# Fitting a nanobody to 5-formyltetrahydrofolate cyclo-ligase

How does a binder grip a surface where a helix, strands and loops meet, and where greasy side chains lie among charged ones? It has to cover nonpolar surface while finding partners for the polar groups it takes away from water. That is the problem at this site on 5-formyltetrahydrofolate cyclo-ligase from Pseudomonadota.

Target sequence: MKKSLRQTALAYRNELQPEEIKALSQEISASLSTLLQTFQPCTVGLFYPTRREPNVLEIMNNLALKGFHWALPVCCESPTGAFLKFAQFAPNDELEPGRYDIPVPKFKSWVQPDVLLIPCLAFHREGARLGYGAGWYDRTLSQMPEKPVTVGVAYALTEFQDNFSEQHDELLDYVLTERELIFSHSGTS

Starting nanobody: EVQLVESGGGVVQPGGSLRLSCAASGYTLSRNFMYWYRQAAGIERELIASIHLGGSPYYVDSVKGRFTISRDNSENTMYLQMNSLRAEDTGLYYCAKIKLDSIPIKDLGRGDLYWGQGTLVTVSS

Predicted complex (target, then binder):
Amino acid sequence: MKKSLRQTALAYRNELQPEEIKALSQEISASLSTLLQTFQPCTVGLFYPTRREPNVLEIMNNLALKGFHWALPVCCESPTGAFLKFAQFAPNDELEPGRYDIPVPKFKSWVQPDVLLIPCLAFHREGARLGYGAGWYDRTLSQMPEKPVTVGVAYALTEFQDNFSEQHDELLDYVLTERELIFSHSGTS
Amino acid sequence: EVQLVESGGGVVQPGGSLRLSCAASGYTLSRNFMYWYRQAAGIERELIASIHLGGSPYYVDSVKGRFTISRDNSENTMYLQMNSLRAEDTGLYYCAKIKLDSIPIKDLGRGDLYWGQGTLVTVSS
Repeated sequence: MKKSLRQTALAYRNELQPEEIKALSQEISASLSTLLQTFQPCTVGLFYPTRREPNVLEIMNNLALKGFHWALPVCCESPTGAFLKFAQFAPNDELEPGRYDIPVPKFKSWVQPDVLLIPCLAFHREGARLGYGAGWYDRTLSQMPEKPVTVGVAYALTEFQDNFSEQHDELLDYVLTERELIFSHSGTS
Repeated sequence: EVQLVESGGGVVQPGGSLRLSCAASGYTLSRNFMYWYRQAAGIERELIASIHLGGSPYYVDSVKGRFTISRDNSENTMYLQMNSLRAEDTGLYYCAKIKLDSIPIKDLGRGDLYWGQGTLVTVSS
């Protein structure tokens, strides 16, 4: 089931043109900066965009977010499985190729994010997210001693109407798209 | 349906303290933005504080340092601790919550709200 959903979501994403991705990224970045301004300055786990993901890295240069600290995920492995650690990152820091050729900070200073931005291939508004299938974020969240506030970052077009979450999935606190901020909580009673 | 019920209002002397509560029913006080507003006689309701999951509380300048907004996730309740009360704090205090599960980001702190009925705070000697 999730494999079929991933293929559907990838098809939608692969039809986005570069100019569309740029425009959507600018909208998402502006919205993300507005959301973060409602937080005390803290450490935010970013992601380096790949595979037509929205590019939100420009928020690091937003003067309204002075005092925030940033981190990028680094893929790690242990005997119990693959997980992410977050390395401190600032504008103009050197990057090097990491796993899957995803850039990571060259010098690793490990931090724990207070807010974690999670790229979503697809989502459900109650907080389910669909990634590429390796379970990196789910495993990482389950292992964190203090869980961060989680913000899924997605294009609105990849919202699925059926909740595809499984019992062990970590649900998002928020989902942010170019159209709206979703509070990942059903209003039903 | 969502219902918000404020409590804890009363009469207090200047310099005193009160703690307001906002209990929610029919809906969890989850991740959404929640607000405290107040309304003095003859004046429009004004936002005085807001809070959401993980974010820092917001306060207007007139109450900053004296009021503290908080929530108790186990009791589905939001609080407003009011210290160093002044006569100008007299008014009807409302809690409020965004009606929809989502909003355009430009409308944070705006849009259609569920409102409580209010609890009266009177600061007088």

Every structure and binding effect here is computed rather than measured. Numbering is sequential along each chain, and CDR1, CDR2 and CDR3 are the nanobody's binding loops. Each step edits the current lead, the best binder so far, and is judged against it.

## Pro57Thr, Ile98His and Ile103Val

Is binding preserved, improved or reduced following Pro57Thr, Ile98His and Ile103Val? Greatly improved, the prediction says, and this variant becomes the current lead.

The starting nanobody has no reliable placement on the target. Now His98 and Val103 in CDR3 rest against target Phe183, and Val103 hydrogen-bonds to target Leu181, backbone to backbone. Thr57 in CDR2 only grazes target Gln40. A better fit along the target strand is plausible, though no single edit can take the credit.

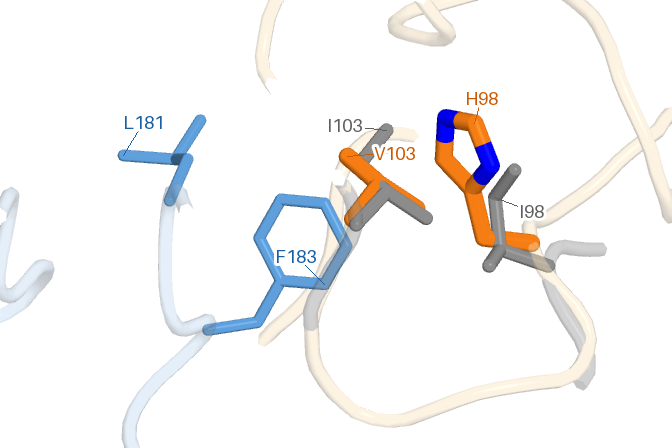
Ile103Val and Ile98His beside target Leu181 and Phe183, with old side chains gray, new ones orange and target residues blue. In every panel, a dashed line is a polar contact in that particular model; the text follows the consensus of the predictions, so the two can differ.

## Tyr27Phe, Thr57His and Ser102Leu

Are Tyr27Phe, Thr57His and Ser102Leu favourable or unfavourable? Strongly unfavourable for predicted binding, so the current lead stands.

Ser102 hydrogen-bonds to target Glu180 and lies against target Ile182, whereas Tyr27 and Thr57 make little or no contact. A leucine side chain cannot supply that bond, which may help explain why the variant finds no convincing position.

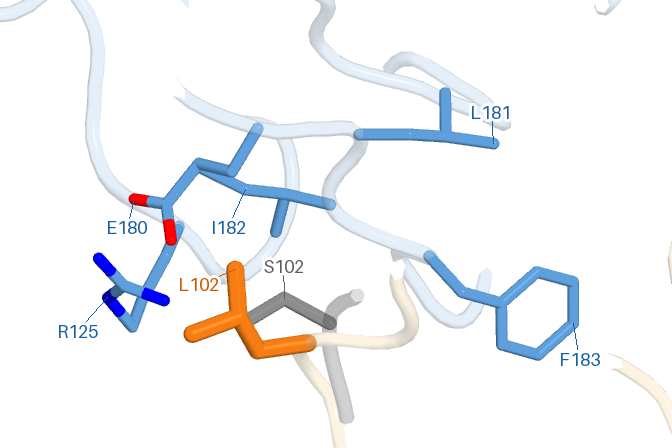
Ser102Leu with target Arg125, Glu180 and Ile182.

## Leu53Pro, Asp101Leu and Val103Leu

Frankly, are Leu53Pro, Asp101Leu and Val103Leu bad news? Yes, modelled binding suffers, and the edits are dropped.

Both new leucines keep their backbone bonds to the target strand. Proline, which constrains the backbone and lacks an amide hydrogen, loses Leu53's backbone bond to target Tyr174 and its contact with target Asp173. CDR1 also gives up contacts with target His185 and Phe183. These losses seem to outweigh a new bond from Ser102 to target Arg125.

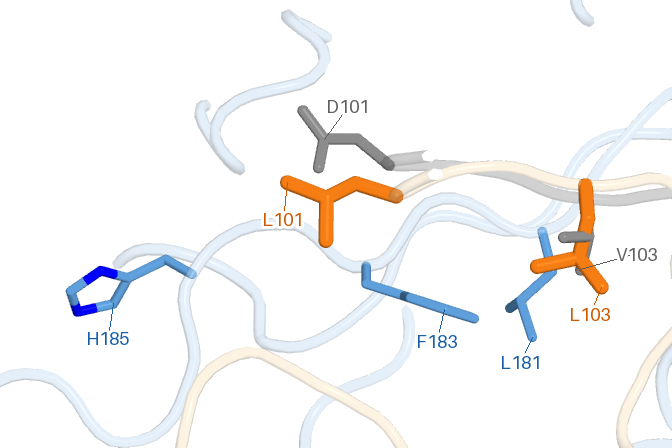
Asp101Leu and Val103Leu with target Leu181, Phe183 and His185.

## Leu100Tyr and Ser102Thr

What is the net effect of Leu100Tyr and Ser102Thr? A net loss in predicted binding, so neither is kept.

Tyr100 brushes target Phe183 just as leucine does. Thr102 retains the hydrogen bond to target Glu180 but no longer packs against that residue. Perhaps its extra methyl group spoils a close fit.

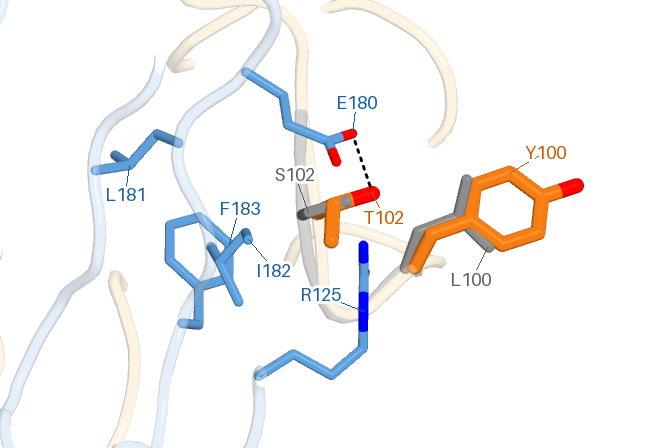
Ser102Thr and Leu100Tyr with target Glu180, Ile182 and Phe183.

## Tyr58Trp and Asp101Asn

Do Tyr58Trp and Asp101Asn leave affinity unchanged? No, predicted affinity increases, and both edits enter the current lead.

Asn101 keeps the backbone bond to target Phe183 and adds a hydrogen bond and packing with target Ser186. Unlike aspartate, its side chain can donate hydrogen bonds as well as accept them. Trp58 stays marginal, and binder Arg31 loses a salt bridge to target Asp173. The contacts point toward Asn101, although its effect is not isolated.

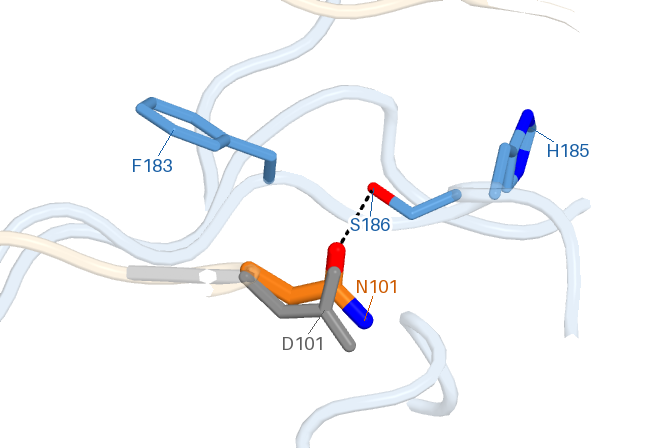
Asp101Asn with target Phe183, His185 and Ser186.

## Arg31Lys, Thr57Val and Leu108Phe

Is binding preserved, improved or reduced after Arg31Lys, Thr57Val and Leu108Phe? Sharply reduced in the model, and the current lead stays.

Lys31 lacks arginine's hydrogen bond to target His185, and Val57 loses the backbone bond to target Gln40. Phe108 reaches target Thr38, but binder Asn32, Phe33 and Leu53 each shed a contact. One added contact apparently cannot repay such widespread loosening.

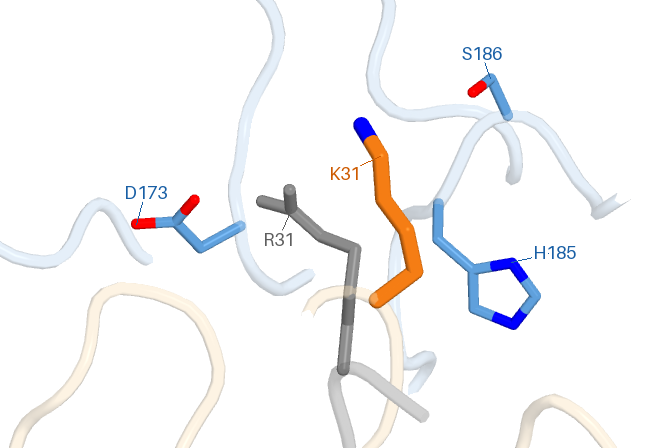
Arg31Lys with target Asp173, His185 and Ser186.

## Phe33Ser, Ser56Ala and Thr57Ile

Would you call Phe33Ser, Ser56Ala and Thr57Ile favourable or unfavourable? Highly unfavourable, by prediction, so all are discarded.

In the current lead, Phe33 spans target Thr38, Tyr174 and Phe183, while Ser56 meets target Phe39 and Thr57 bonds to target Gln40. The variant has no dependable bound arrangement. Serine is probably too small and polar to replace the ring, though the CDR2 edits may contribute.

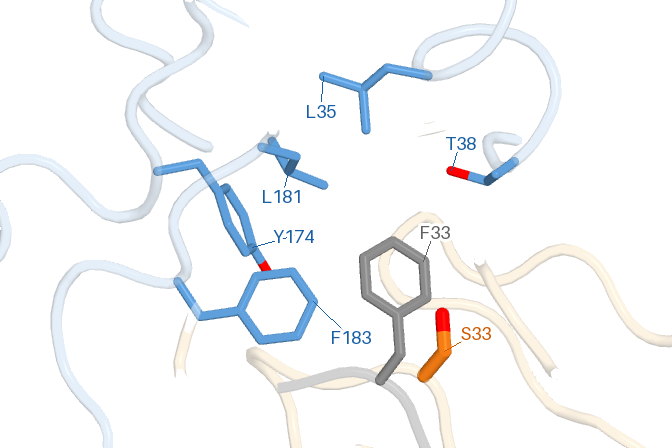
Phe33Ser with target Thr38, Tyr174 and Phe183.

## Leu100Phe, Pro104Leu and Ile105Val

Do Leu100Phe, Pro104Leu and Ile105Val spell trouble? Yes, computed binding weakens, and the current lead is unchanged.

Positions 100 and 104 hardly engage the target before or after. Val105 touches the same target residues as isoleucine: Ser31, Thr34, Leu35 and Leu181. It may fill that space less fully, and Phe33 slips off target Thr38, but the contacts offer no firm explanation.

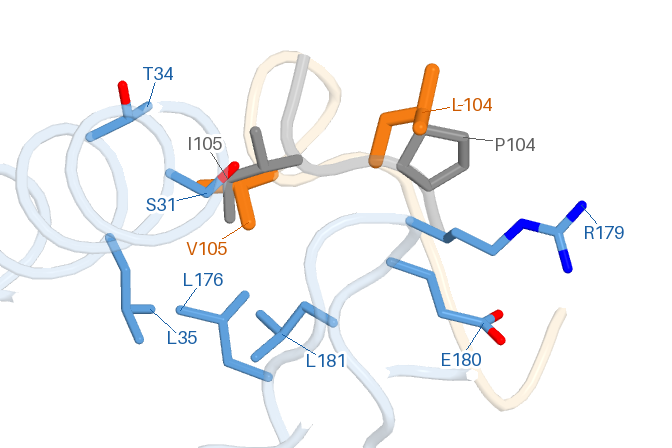
Ile105Val and Pro104Leu with target Ser31, Thr34, Leu35, Arg179 and Leu181.

## His52Ala and Asn101Gly

What is the net effect of His52Ala with Asn101Gly? A large predicted loss, so this variant is set aside.

Ala52 still meets target Phe39 but lacks histidine's hydrogen bonds to target Thr38 and Tyr174. Gly101 keeps its backbone bond, loses target Ser186 and may make CDR3 floppier. Thr57's bond to target Gln40 and Asn32's contact with target Phe183 also go. This step alone cannot tell us which loss matters.

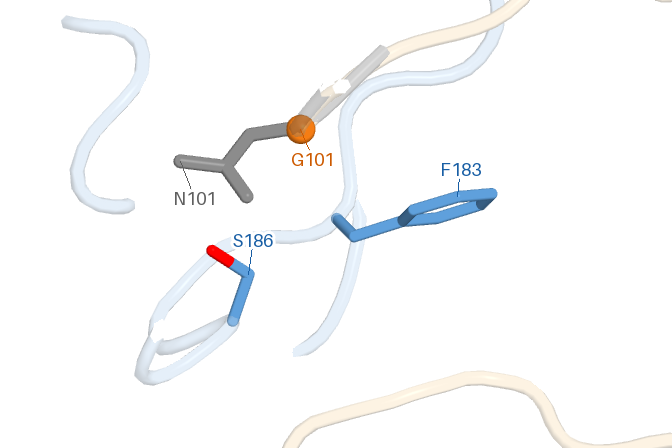
Asn101Gly with target Phe183 and Ser186.

## His52Leu, Ser56Thr and Val103Leu

Do His52Leu, Ser56Thr and Val103Leu leave affinity intact? No, predicted affinity drops steeply, and none is carried forward.

Positions 52 and 56 both shift their packing from target Phe39 to Thr38. Histidine's hydrogen bonds vanish, Phe33 loses target Tyr174, and Leu103 keeps its strand pairing. New bonds do form, including one from Thr56 to the backbone of target Gln37 and a salt bridge from Arg31 to target Asp173. The branched side chains may push CDR2 into a poorer overall fit.

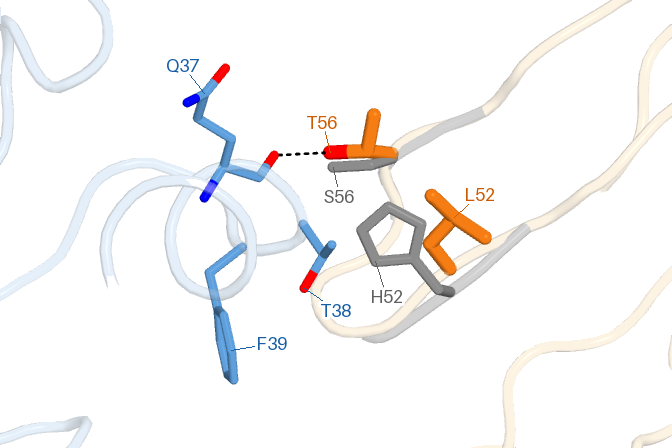
Ser56Thr and His52Leu with target Gln37, Thr38 and Phe39, the old binder overlaid on the new pose.

## His52Ala, Leu53Ile and Trp58Tyr

Is binding preserved, improved or reduced following His52Ala, Leu53Ile and Trp58Tyr? Much improved in the prediction, making this the current lead.

Ile53 keeps the backbone bond to target Tyr174 and trades packing against target Asp173 for Tyr174 and Phe183, whose rings suit a hydrocarbon side chain. The restored Tyr58 settles on target Thr38, and Ala52 meets target Phe39. Binder Asn32, Phe33 and Asn101 each lose some packing.

Notice that His52Ala accompanies both a large loss and a large gain. Histidine's hydrogen bonds are evidently dispensable in this setting, which casts suspicion on Asn101Gly in the earlier pair.

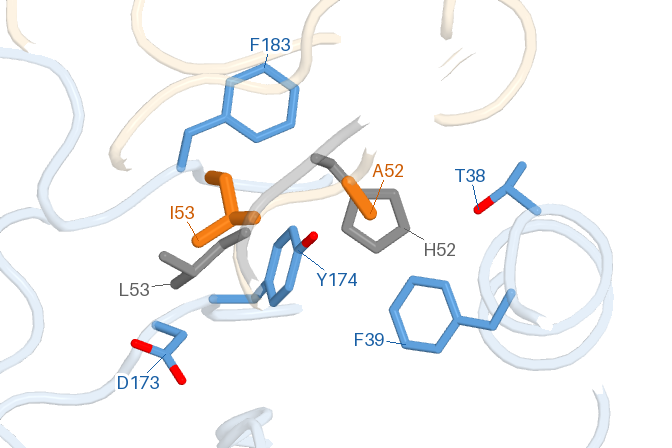
Leu53Ile and His52Ala with target Phe39, Asp173, Tyr174 and Phe183.

## Ser56Leu, Asn101Arg and Asp112Leu

Are Ser56Leu, Asn101Arg and Asp112Leu favourable or unfavourable? Unfavourable for modelled binding, so the current lead holds.

Leu56 reaches target Val149 but forfeits serine's bond to the backbone of target Gln40. Arg101 exchanges the hydrogen bond to target Ser186 for bonds to the target backbone at Phe183 and Ser184. Position 112 makes no lasting contact either way, and Phe33 swaps target Thr38 for Tyr174. With gains as well as losses, the contacts leave the result unexplained.

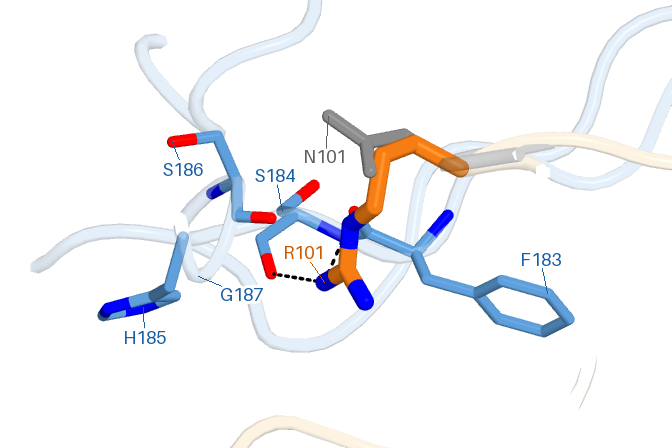
Asn101Arg with target Phe183, Ser184 and Ser186.

## His98Met, Leu100Trp and Pro104Tyr

Honestly, are His98Met, Leu100Trp and Pro104Tyr bad news? Yes, predicted binding suffers badly, and they are left behind.

His98 leans on target Phe183, while Leu100 and Pro104 only skim the target. After the edits, the binder cannot be placed with confidence. Losing histidine's ring, adding bulk or releasing proline's constraint could each disturb CDR3.

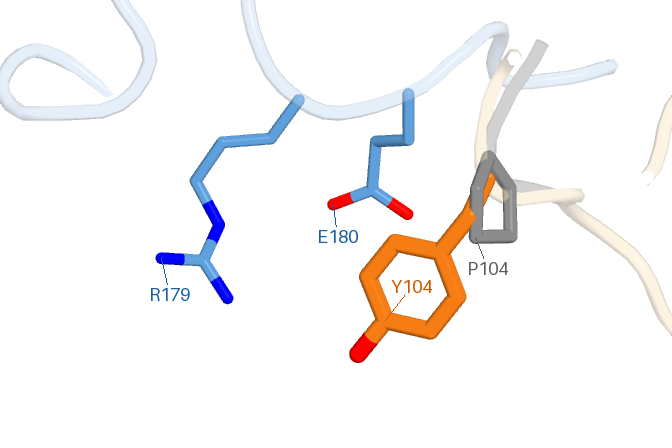
Pro104Tyr with target Arg179 and Glu180.

## Asn32Ser, Phe33Gln and Val103Trp

What is the net effect of Asn32Ser, Phe33Gln and Val103Trp? A heavy loss in computed binding, so the current lead remains.

No trustworthy complex emerges. Asn32 scarcely reaches target Ser186, but Phe33 and Val103 both press on target Phe183. Polar glutamine probably replaces the ring poorly, as serine seems to, and tryptophan may crowd the backbone pairing with target Leu181.

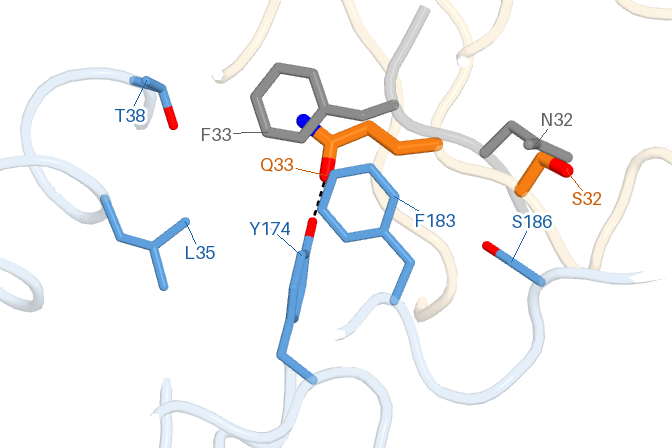
Phe33Gln and Asn32Ser with target Thr38, Phe183 and Ser186.

## Arg31Tyr, Ile53Met and Ile105Tyr

Do Arg31Tyr, Ile53Met and Ile105Tyr leave affinity intact? No, expected affinity falls a long way, and the edits are not retained.

Beforehand, Arg31 lies against target His185, Ile53 against target Tyr174 and Phe183, and Ile105 between the target's helix and strand. Afterwards the binder's position is uncertain. Tyrosine may be too large at 105, but all three sites change together.

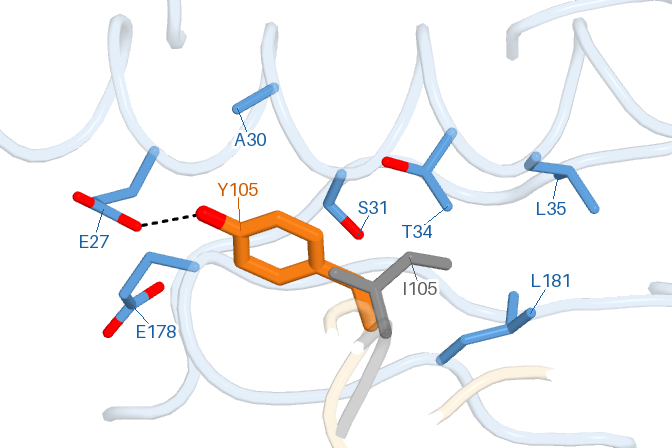
Ile105Tyr with target Ser31, Thr34, Leu35 and Leu181.

## What this target wants

The best design overall comes from the His52Ala, Leu53Ile and Trp58Tyr step. It is predicted to bind far better than the start, from which it differs by His52Ala, Leu53Ile, Pro57Thr, Ile98His, Asp101Asn and Ile103Val.

Final nanobody: EVQLVESGGGVVQPGGSLRLSCAASGYTLSRNFMYWYRQAAGIERELIASIAIGGSTYYVDSVKGRFTISRDNSENTMYLQMNSLRAEDTGLYYCAKHKLNSVPIKDLGRGDLYWGQGTLVTVSS

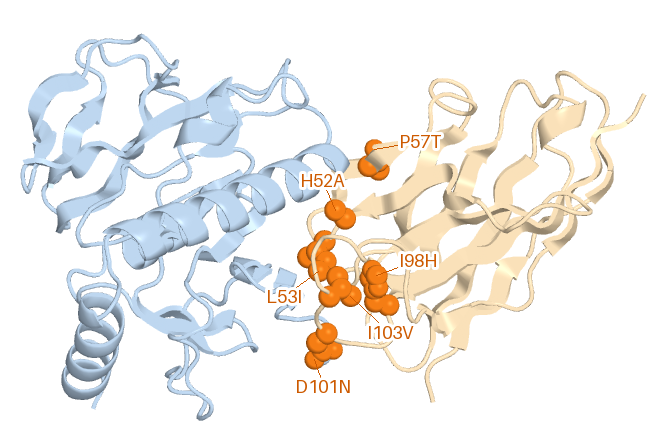
The final complex, with the target pale blue, the binder pale orange and side chains that differ from the start as orange spheres.

The predictions favour surrounding target Phe183 with rings and aliphatic side chains: binder Phe33, Ile53, His98, Val103 and Leu108. They favour backbone pairing from binder positions 101 and 103 to target Phe183 and Leu181, supported by small polar side chains, Asn101 for target Ser186 and Ser102 for target Glu180. Hydrophobic Ile105 bridges helix and strand, and Arg31 covers target His185. In CDR2, small Ala52 and Ser56 fit against target Phe39, Ser56 and Thr57 bond to target Gln40, and Tyr58 rests on target Thr38.

Because the edits come in groups, the cautions are inferences. The predictions disfavour variants with a polar residue at 33, proline at 53, more bulk at 100, 102 or 103, or a smaller or larger side chain at 105. They favour a close fit over extra bulk or extra hydrogen bonds for their own sake.